# A nanobody against pyruvate carboxylase subunit B

The starting design is a nanobody lying against a largely helical surface of pyruvate carboxylase subunit B from Geoglobus acetivorans. All structures and binding outcomes here come from computation, and none has been measured.

Target, possibly a single domain: MSVYHDLKKSLEKYFEDVREGGFSYKRIEWELDNLIYPYIGNFLATGDISRDEARELFRYCEERLKEFREDL

Starting nanobody: QVQLVESGGGVVQTGDSLMLSCTVSGHIPSGDDMGWFRQTPRKQREFVAAIPAKGDLTIYGNSVKGRFTVSRDNAKNMVYLRMNSLKPEDTAVYFCAVQRKINVGFLRASAYDYWGQGTQVTVSS

Backbone model:
């Protein structure tokens, strides 16, 4: 399995867990910005994923984050 | 048979510095991510810091950011946690842990496969 696939599976699990745990949009946003995005970016910097792969993972995260908005 | 042994704990005063070490022995695959957690009685383990196997990244929990520094020496299979500006609230048992899979959930204890037995840090006022 590729590093991209492992990261993607891990992200799917992460969002399942925060949804079940009832985490707020702001908490998830903070974790993405301060913990998860740096972790993904590190794999890009080491060459373990491509720029296109990293962009796809970040987009996936941003799309999943929108599901937690309560501004309506 | 992977064993993690923390050392360097003790009793110190508010404002002091302390350095913890984690020695990893046994069959340790190159490329494991390492983390530090802490626990007080009757509370869940709190994420403190993580250092991925590759790259220059270090990651910190919000309560320790700017005061603690995690580092590793792969040649010696050691991970370190330097704790500066210690406060009574930092009093806890400190654990090191190893995550063998790529897992973005590294801030949660459930992501880690192997744990040390812990070292006590006590910060007096």
């Amino acid at each position: 399995m590729s590093v991209y696939h492992d990261l993607k599976k891990s992200l799917e699990k992460y969002f399942e867990d925060v949804r079940e745990g009832g985490f707020s949009y702001k908490r998830i946003e903070w974790e993405l910005d301060n913990l998860i995005y740096p972790y993904i970016g590190n794999f890009l910097a080491t060459g373990d994923i491509s720029r296109d792969e990293a962009r796809e993972l970040f987009r996936y995260c941003e799309e999943r984050l929108k599901e937690f908005r309560e501004d309506l | 048979q992977v064993q993690l042994v923390e050392s360097g704990g003790g009793v110190v005063q508010t404002g002091d510095s302390l350095m913890l070490s984690c020695t990893v022995s046994g069959h340790i695959p190159s490329g494991d991510d390492m983390g530090w957690f802490r626990q007080t009685p009757r509370k869940q383990r709190e994420f403190v810091a993580a250092i991925p196997a590759k790259g220059d990244l270090t990651i910190y929990g919000n309560s320790v950011k700017g005061r603690f520094t995690v580092s590793r020496d792969n040649a010696k299979n050691m991970v370190y946690l330097r704790m500066n500006s210690l406060k009574p609230e930092d009093t806890a048992v400190y654990f090191c842990a190893v995550q063998r899979k790529i897992n973005v959930g590294f801030l949660r204890a459930s992501a880690y496969d192997y744990w040390g037995q812990g070292t006590q840090v006590t910060v007096s006022s």

Numbering is sequential along each chain. The nanobody's CDR3 loop, from Ile102 to Arg108, makes most of the contacts, including those with target Ser10, Leu35 and Tyr39. CDR2 lies beside target Pro38 and Asn42, while Asp33 in CDR1 hydrogen-bonds to target Tyr39.

Every swap is in the nanobody. Each variant is built from and compared with the template, the best design so far.

## CDR2 and the neighboring loops

Problem: What do Leu57Glu and Ile59Val do in CDR2?

Solution: Predicted affinity is lower. Leu57 packs against target Pro38 and Asn42, which glutamate only grazes, while Val59 still reaches target Leu35. Lost nonpolar packing at 57 is a plausible cause, though the swaps are not separated.

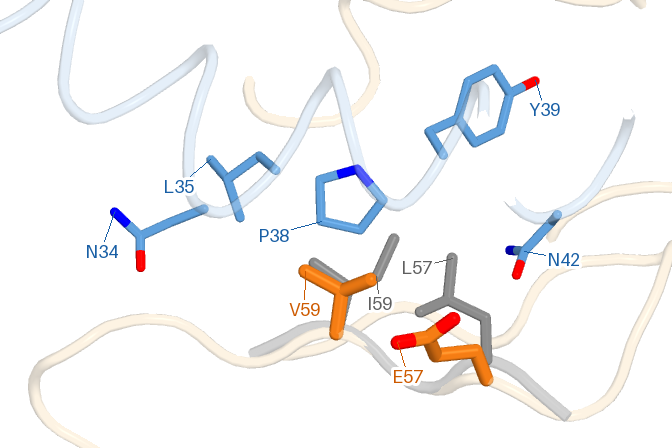
Leu57Glu and Ile59Val near target Leu35, Pro38 and Asn42, with old side chains gray, new ones orange and target residues blue. Only one of the repeated predictions is pictured each time, with dashes for its possible hydrogen bonds; the text counts only contacts that most of the models share.

Problem: How does a variant with Gly31Thr, Asp56Gly and Gly105Asn fare?

Solution: The modelled interaction gets stronger, and all three swaps enter the template. Neither Thr31 nor Gly56 holds a steady contact. Gly105 only brushes target Ser10, but Asn105 hydrogen-bonds to its backbone and takes over from the binder's Val104 against target Tyr14. That may explain the gain, although no swap is isolated.

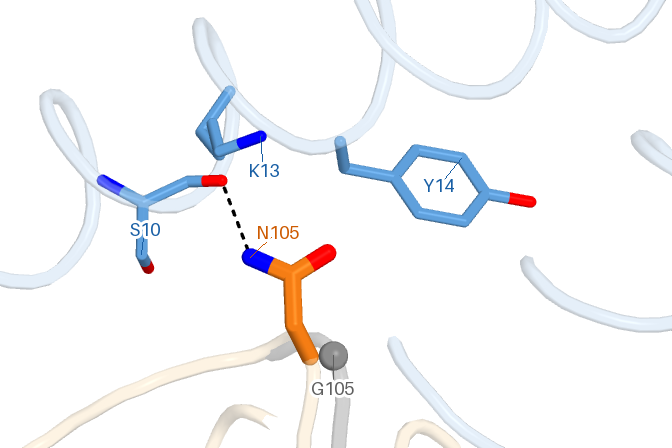
Gly105Asn beside target Ser10, Lys13 and Tyr14.

## CDR3 along the target helices

Problem: What follows from Phe106Asp with Arg108Asn?

Solution: This is expected to be a much weaker binder, with no reliable pose. In the template, Phe106 packs against target Leu35 and Tyr39, and Arg108 forms a salt bridge with target Glu31. Placing a charge on a nonpolar patch while removing an ion pair is probably costly.

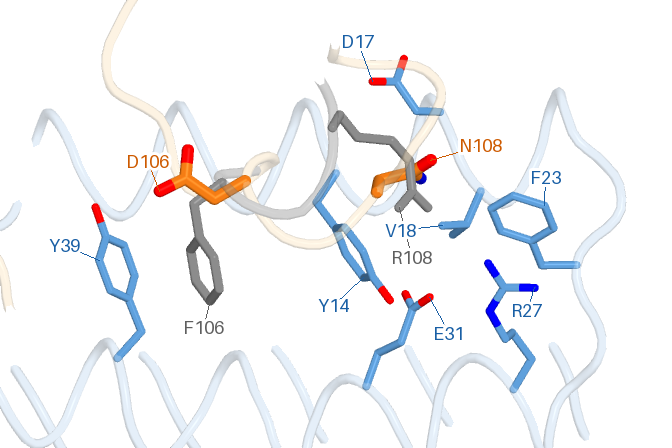
Phe106Asp and Arg108Asn with target Phe23, Glu31 and Tyr39.

Problem: And Gly55Val, Lys101Arg and Phe106Val?

Solution: Predicted affinity is far lower. Positions 55 and 101 remain marginal. Val106 retains target Tyr39 but loses Leu35, and the binder's Asn105 loses its hydrogen bond. Valine seems too short to replace the ring.

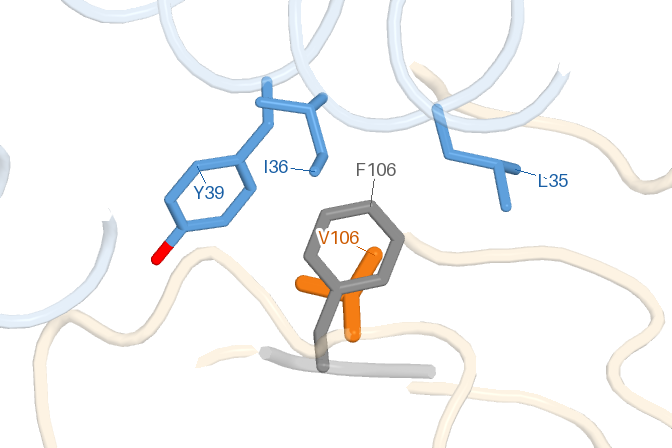
Phe106Val near target Leu35, Ile36 and Tyr39.

Problem: What happens with Asp32Asn and Asn105Tyr?

Solution: The modelled interaction gets much weaker. Position 32 has no steady contact either way. Tyr105 gives up the bond to target Ser10, but packs against and hydrogen-bonds to target Lys13, Tyr14 and Asp17. These added contacts do not explain the decline, and either swap could contribute.

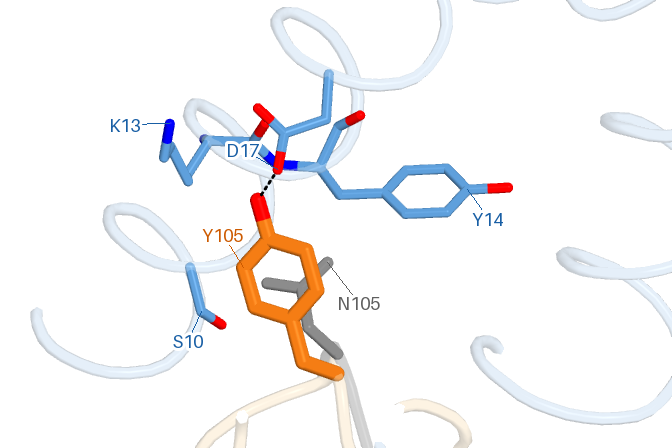
Asn105Tyr with target Ser10, Lys13, Tyr14 and Asp17.

Problem: How do Gly55Asn, Ile102Val and Arg108His compare with the template?

Solution: The variant is expected to be a weaker binder. Asn55 gains packing against target Asn42 and Thr46. The shorter Val102 keeps target Asp6, Leu7 and Phe43 but misses Val3, and His108 loses arginine's contacts with target Phe23 and Glu31. The losses apparently outweigh the gain.

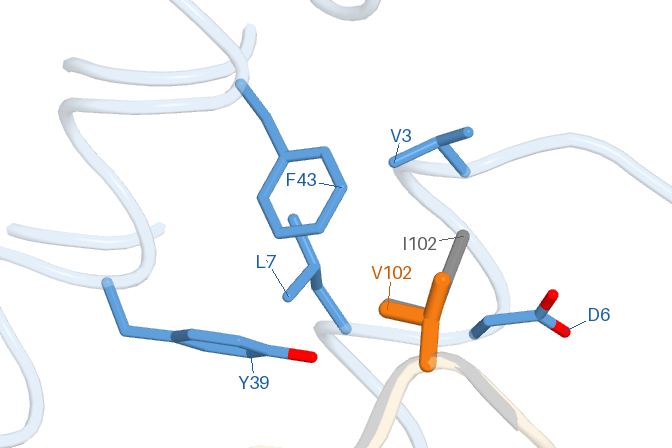
Ile102Val among target Val3, Asp6, Leu7 and Phe43.

Problem: What about Gly55His, Phe106Leu and Arg108Gly?

Solution: Predicted affinity drops sharply. His55 merely skims target Asn42, Leu106 misses target Leu35, and Gly108 has no side chain for a salt bridge. The binder's Leu57, Asn62 and Asn105 also lose contacts, suggesting a wider disturbance.

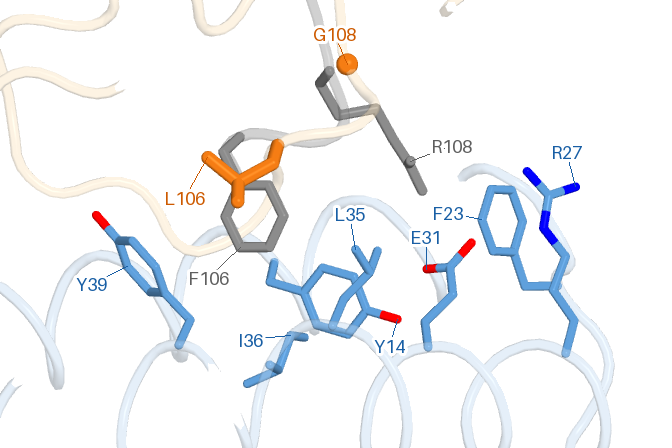
Phe106Leu and Arg108Gly with target Glu31, Leu35 and Tyr39.

## Where CDR2 and CDR3 flank target Tyr39

Problem: What is the effect of Gly55Tyr, Leu57Asp and Asn103Lys?

Solution: The modelled interaction becomes far weaker. Tyr55 hardly meets the target, and Asp57 abandons target Pro38 and Asn42. Asn103 rests against target Ser10 and makes a backbone hydrogen bond with target Tyr39, whereas lysine only grazes both. The binder's Asn105 loses its bond too. Both loops appear loosened.

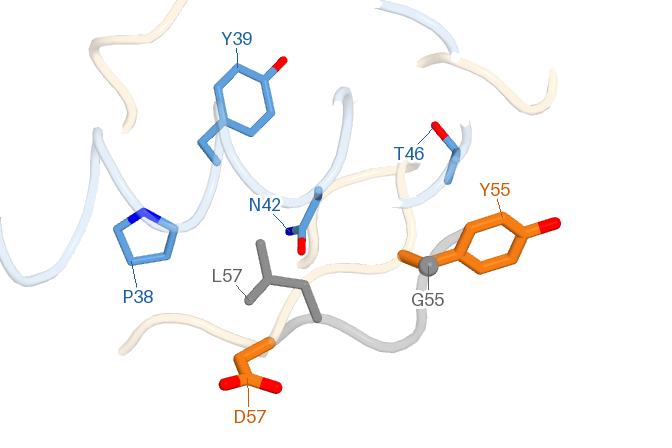
Gly55Tyr and Leu57Asp near target Pro38, Asn42 and Thr46.

Problem: Where do Leu57Pro, Asn105Arg and Phe106Met lead?

Solution: To lower predicted affinity. Pro57 loses target Asn42, and Met106 loses target Leu35. Arg105 trades the bond to target Ser10 for packing on Lys13 and a salt bridge with Asp17, which seemingly cannot offset the combined losses.

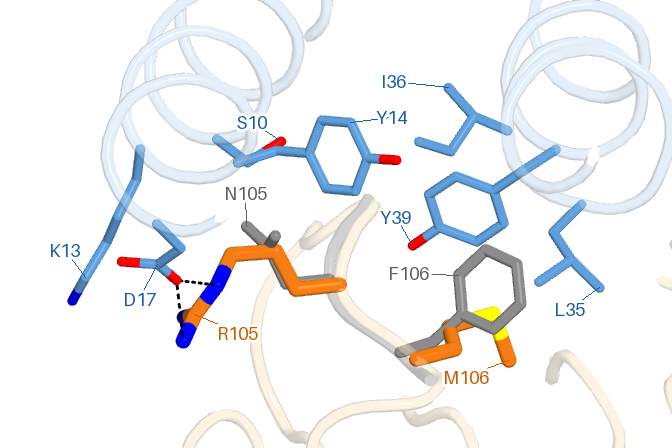
Asn105Arg and Phe106Met with target Ser10, Asp17, Leu35 and Tyr39.

Problem: What does Asn105His do alone?

Solution: It is expected to make a weaker binder. Histidine keeps target Tyr14 and hydrogen-bonds to target Asp17 instead of Ser10, while the binder's Asn103 loses its bond to target Tyr39. Tyrosine, arginine and histidine all reach Asp17 at the expense of Ser10, so compact asparagine probably seats the loop better.

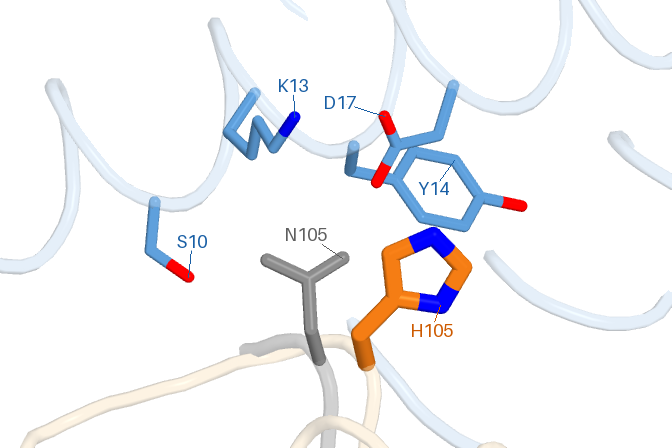
Asn105His beside target Ser10, Tyr14 and Asp17.

Problem: How does the combination of Leu57Phe, Ile59Leu and Arg108Ser fare?

Solution: Predicted affinity is much lower. Phe57 adds packing against target Tyr39, and Leu59 against target Pro38. However, Ser108 holds no steady contact and the binder's Asn105 loses its hydrogen bond. Extra nonpolar contact near CDR2 does not seem to compensate.

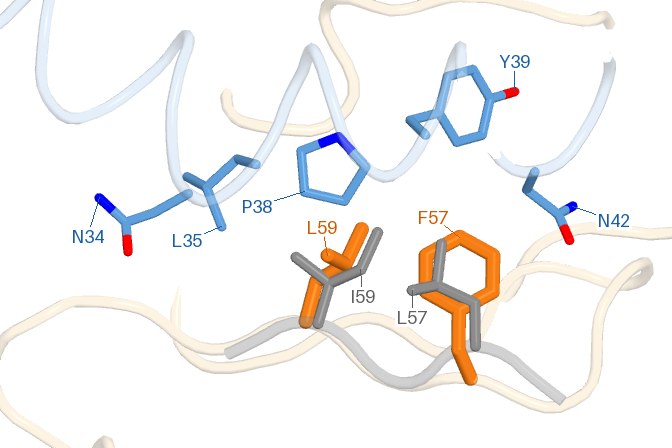
Leu57Phe and Ile59Leu with target Leu35, Pro38 and Tyr39.

Problem: What comes of Gly55Thr with Asn103Tyr?

Solution: The modelled interaction weakens greatly. Thr55 stays peripheral, while Tyr103 leaves target Ser10 and Tyr39 for Lys13. The binder's Lys54 and Asn105 lose hydrogen bonds. Like lysine, tyrosine may be too large at 103, though both variants also replace Gly55.

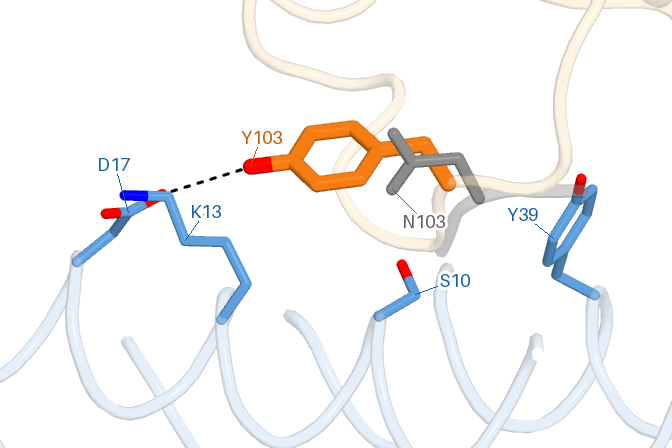
Asn103Tyr with target Ser10, Lys13 and Tyr39.

Problem: What does Ile59Asn do by itself?

Solution: Predicted affinity is lower. Asparagine still touches target Leu35, but the binder's Lys54 and Leu57 both lose their hold on target Asn42. A polar amide likely suits leucine poorly and may unsettle CDR2.

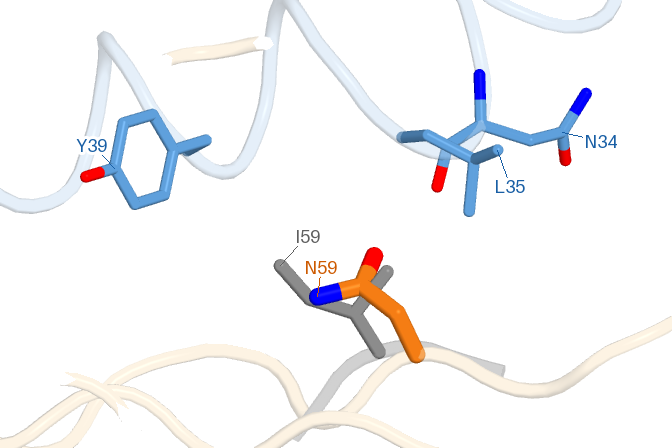
Ile59Asn near target Asn34, Leu35 and Tyr39.

## The CDR3 core and its edges

Problem: What results from Leu57Ile and Val104Tyr?

Solution: A far weaker binder is expected, and its placement is uncertain. The template's Val104 nestles among target Ser10, Leu11, Ile36 and Tyr39, with a backbone hydrogen bond to Ser10. Tyrosine probably overfills that space, though altered branching at 57 could also matter.

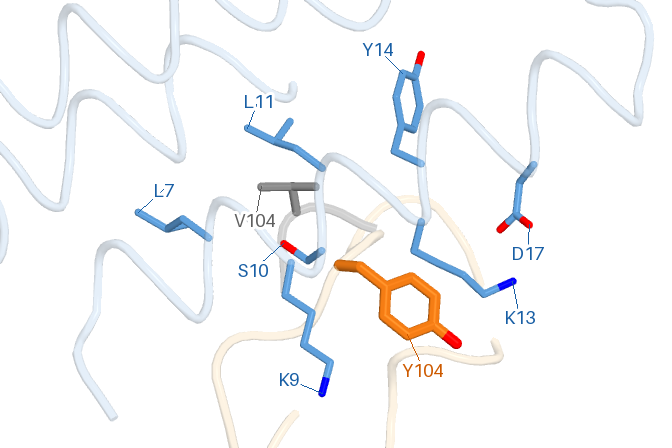
Val104Tyr laid onto the earlier design's pose, with target Ser10, Leu11 and Tyr14.

Problem: And Leu57Tyr, Ile102Leu and Val104Arg?

Solution: Predicted affinity falls steeply, again without a dependable pose. Arginine would bring bulk and charge into valine's mostly nonpolar pocket. The other swaps reshape side chains that meet target Pro38 and Leu7, so blame cannot be assigned.

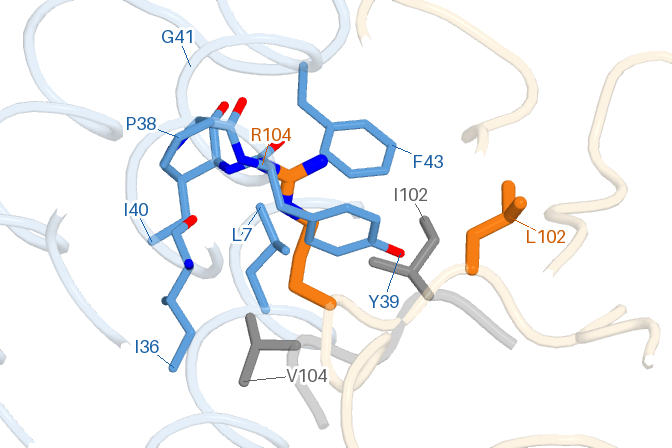
Ile102Leu and Val104Arg laid onto the earlier design's pose, with target Leu7, Ile36, Tyr39 and Phe43.

Problem: What is the effect of Gln99Met in CDR3?

Solution: Predicted affinity is higher, and Met99 joins the template. Methionine is less polar than glutamine, but both only graze target Tyr39, so the contacts leave this gain unexplained.

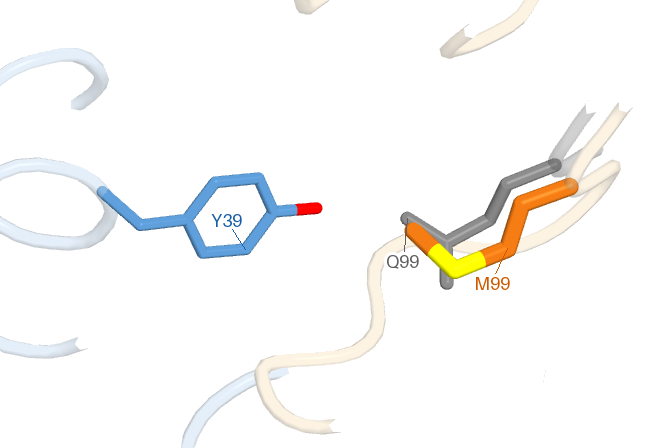
Gln99Met beside target Tyr39.

Problem: What happens with Leu107Trp and Ala109Pro?

Solution: The modelled interaction gets stronger, and both swaps are kept. Trp107 retains leucine's contacts with target Glu31 and Leu35 and adds Tyr14 and Ile36. The binder's Arg108 now also meets target Tyr14, while its Ile59 leaves target Leu35. Position 109 has no steady contact before or after. The broad indole may fill space between helices and proline may stiffen the loop, but their contributions are not separated.

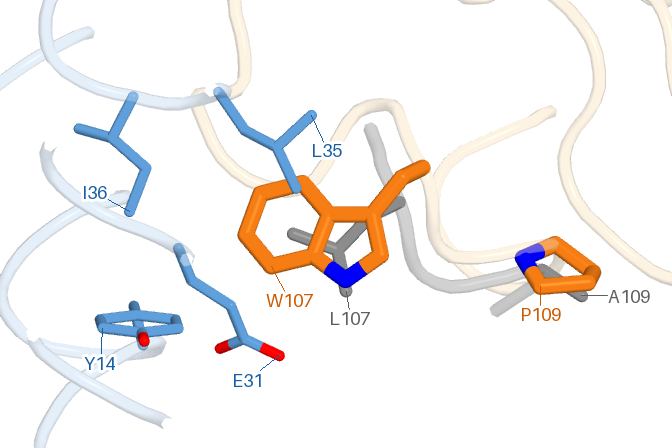
Leu107Trp and Ala109Pro with target Tyr14, Glu31, Leu35 and Ile36.

## The whole interface

The best design carries Gly31Thr, Asp56Gly, Gln99Met, Gly105Asn, Leu107Trp and Ala109Pro. Its predicted affinity is far higher than that of the starting design, and its interface is modelled with confidence. Its Arg108 now forms a salt bridge with target Asp17 instead of Glu31.

Final nanobody: QVQLVESGGGVVQTGDSLMLSCTVSGHIPSTDDMGWFRQTPRKQREFVAAIPAKGGLTIYGNSVKGRFTVSRDNAKNMVYLRMNSLKPEDTAVYFCAVMRKINVNFWRPSAYDYWGQGTQVTVSS

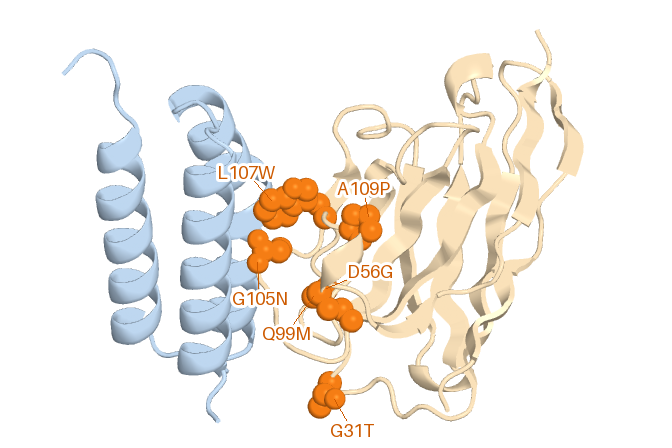
The whole final complex, with the target pale blue, the binder pale orange and side chains that differ from the start as orange spheres.

The predictions favor a closely fitted CDR3, although many preferences are inferred from combined swaps. They point to isoleucine at 102 against target Val3, Leu7 and Phe43, and a small nonpolar valine at 104 against target Leu11 and Ile36. Compact asparagines at 103 and 105 suit the area around target Ser10. Aromatic rings at 106 and 107 cover target Leu35 and its neighbors, and arginine at 108 reaches an acidic partner.

Outside CDR3, the favored design keeps Asp33 and Pro52 against target Tyr39, Lys54 paired with target Asp48, and Asn62 against target Trp30. It also retains glycine at 55 and nonpolar side chains at 57 and 59.

The predictions argue against bulk at 103 through 105, acids at 57, a polar residue at 59, and removing the ring at 106 or the arginine at 108. Added contacts are a poor guide when they come at the cost of the loop's hydrogen bonds to target Ser10 and Tyr39.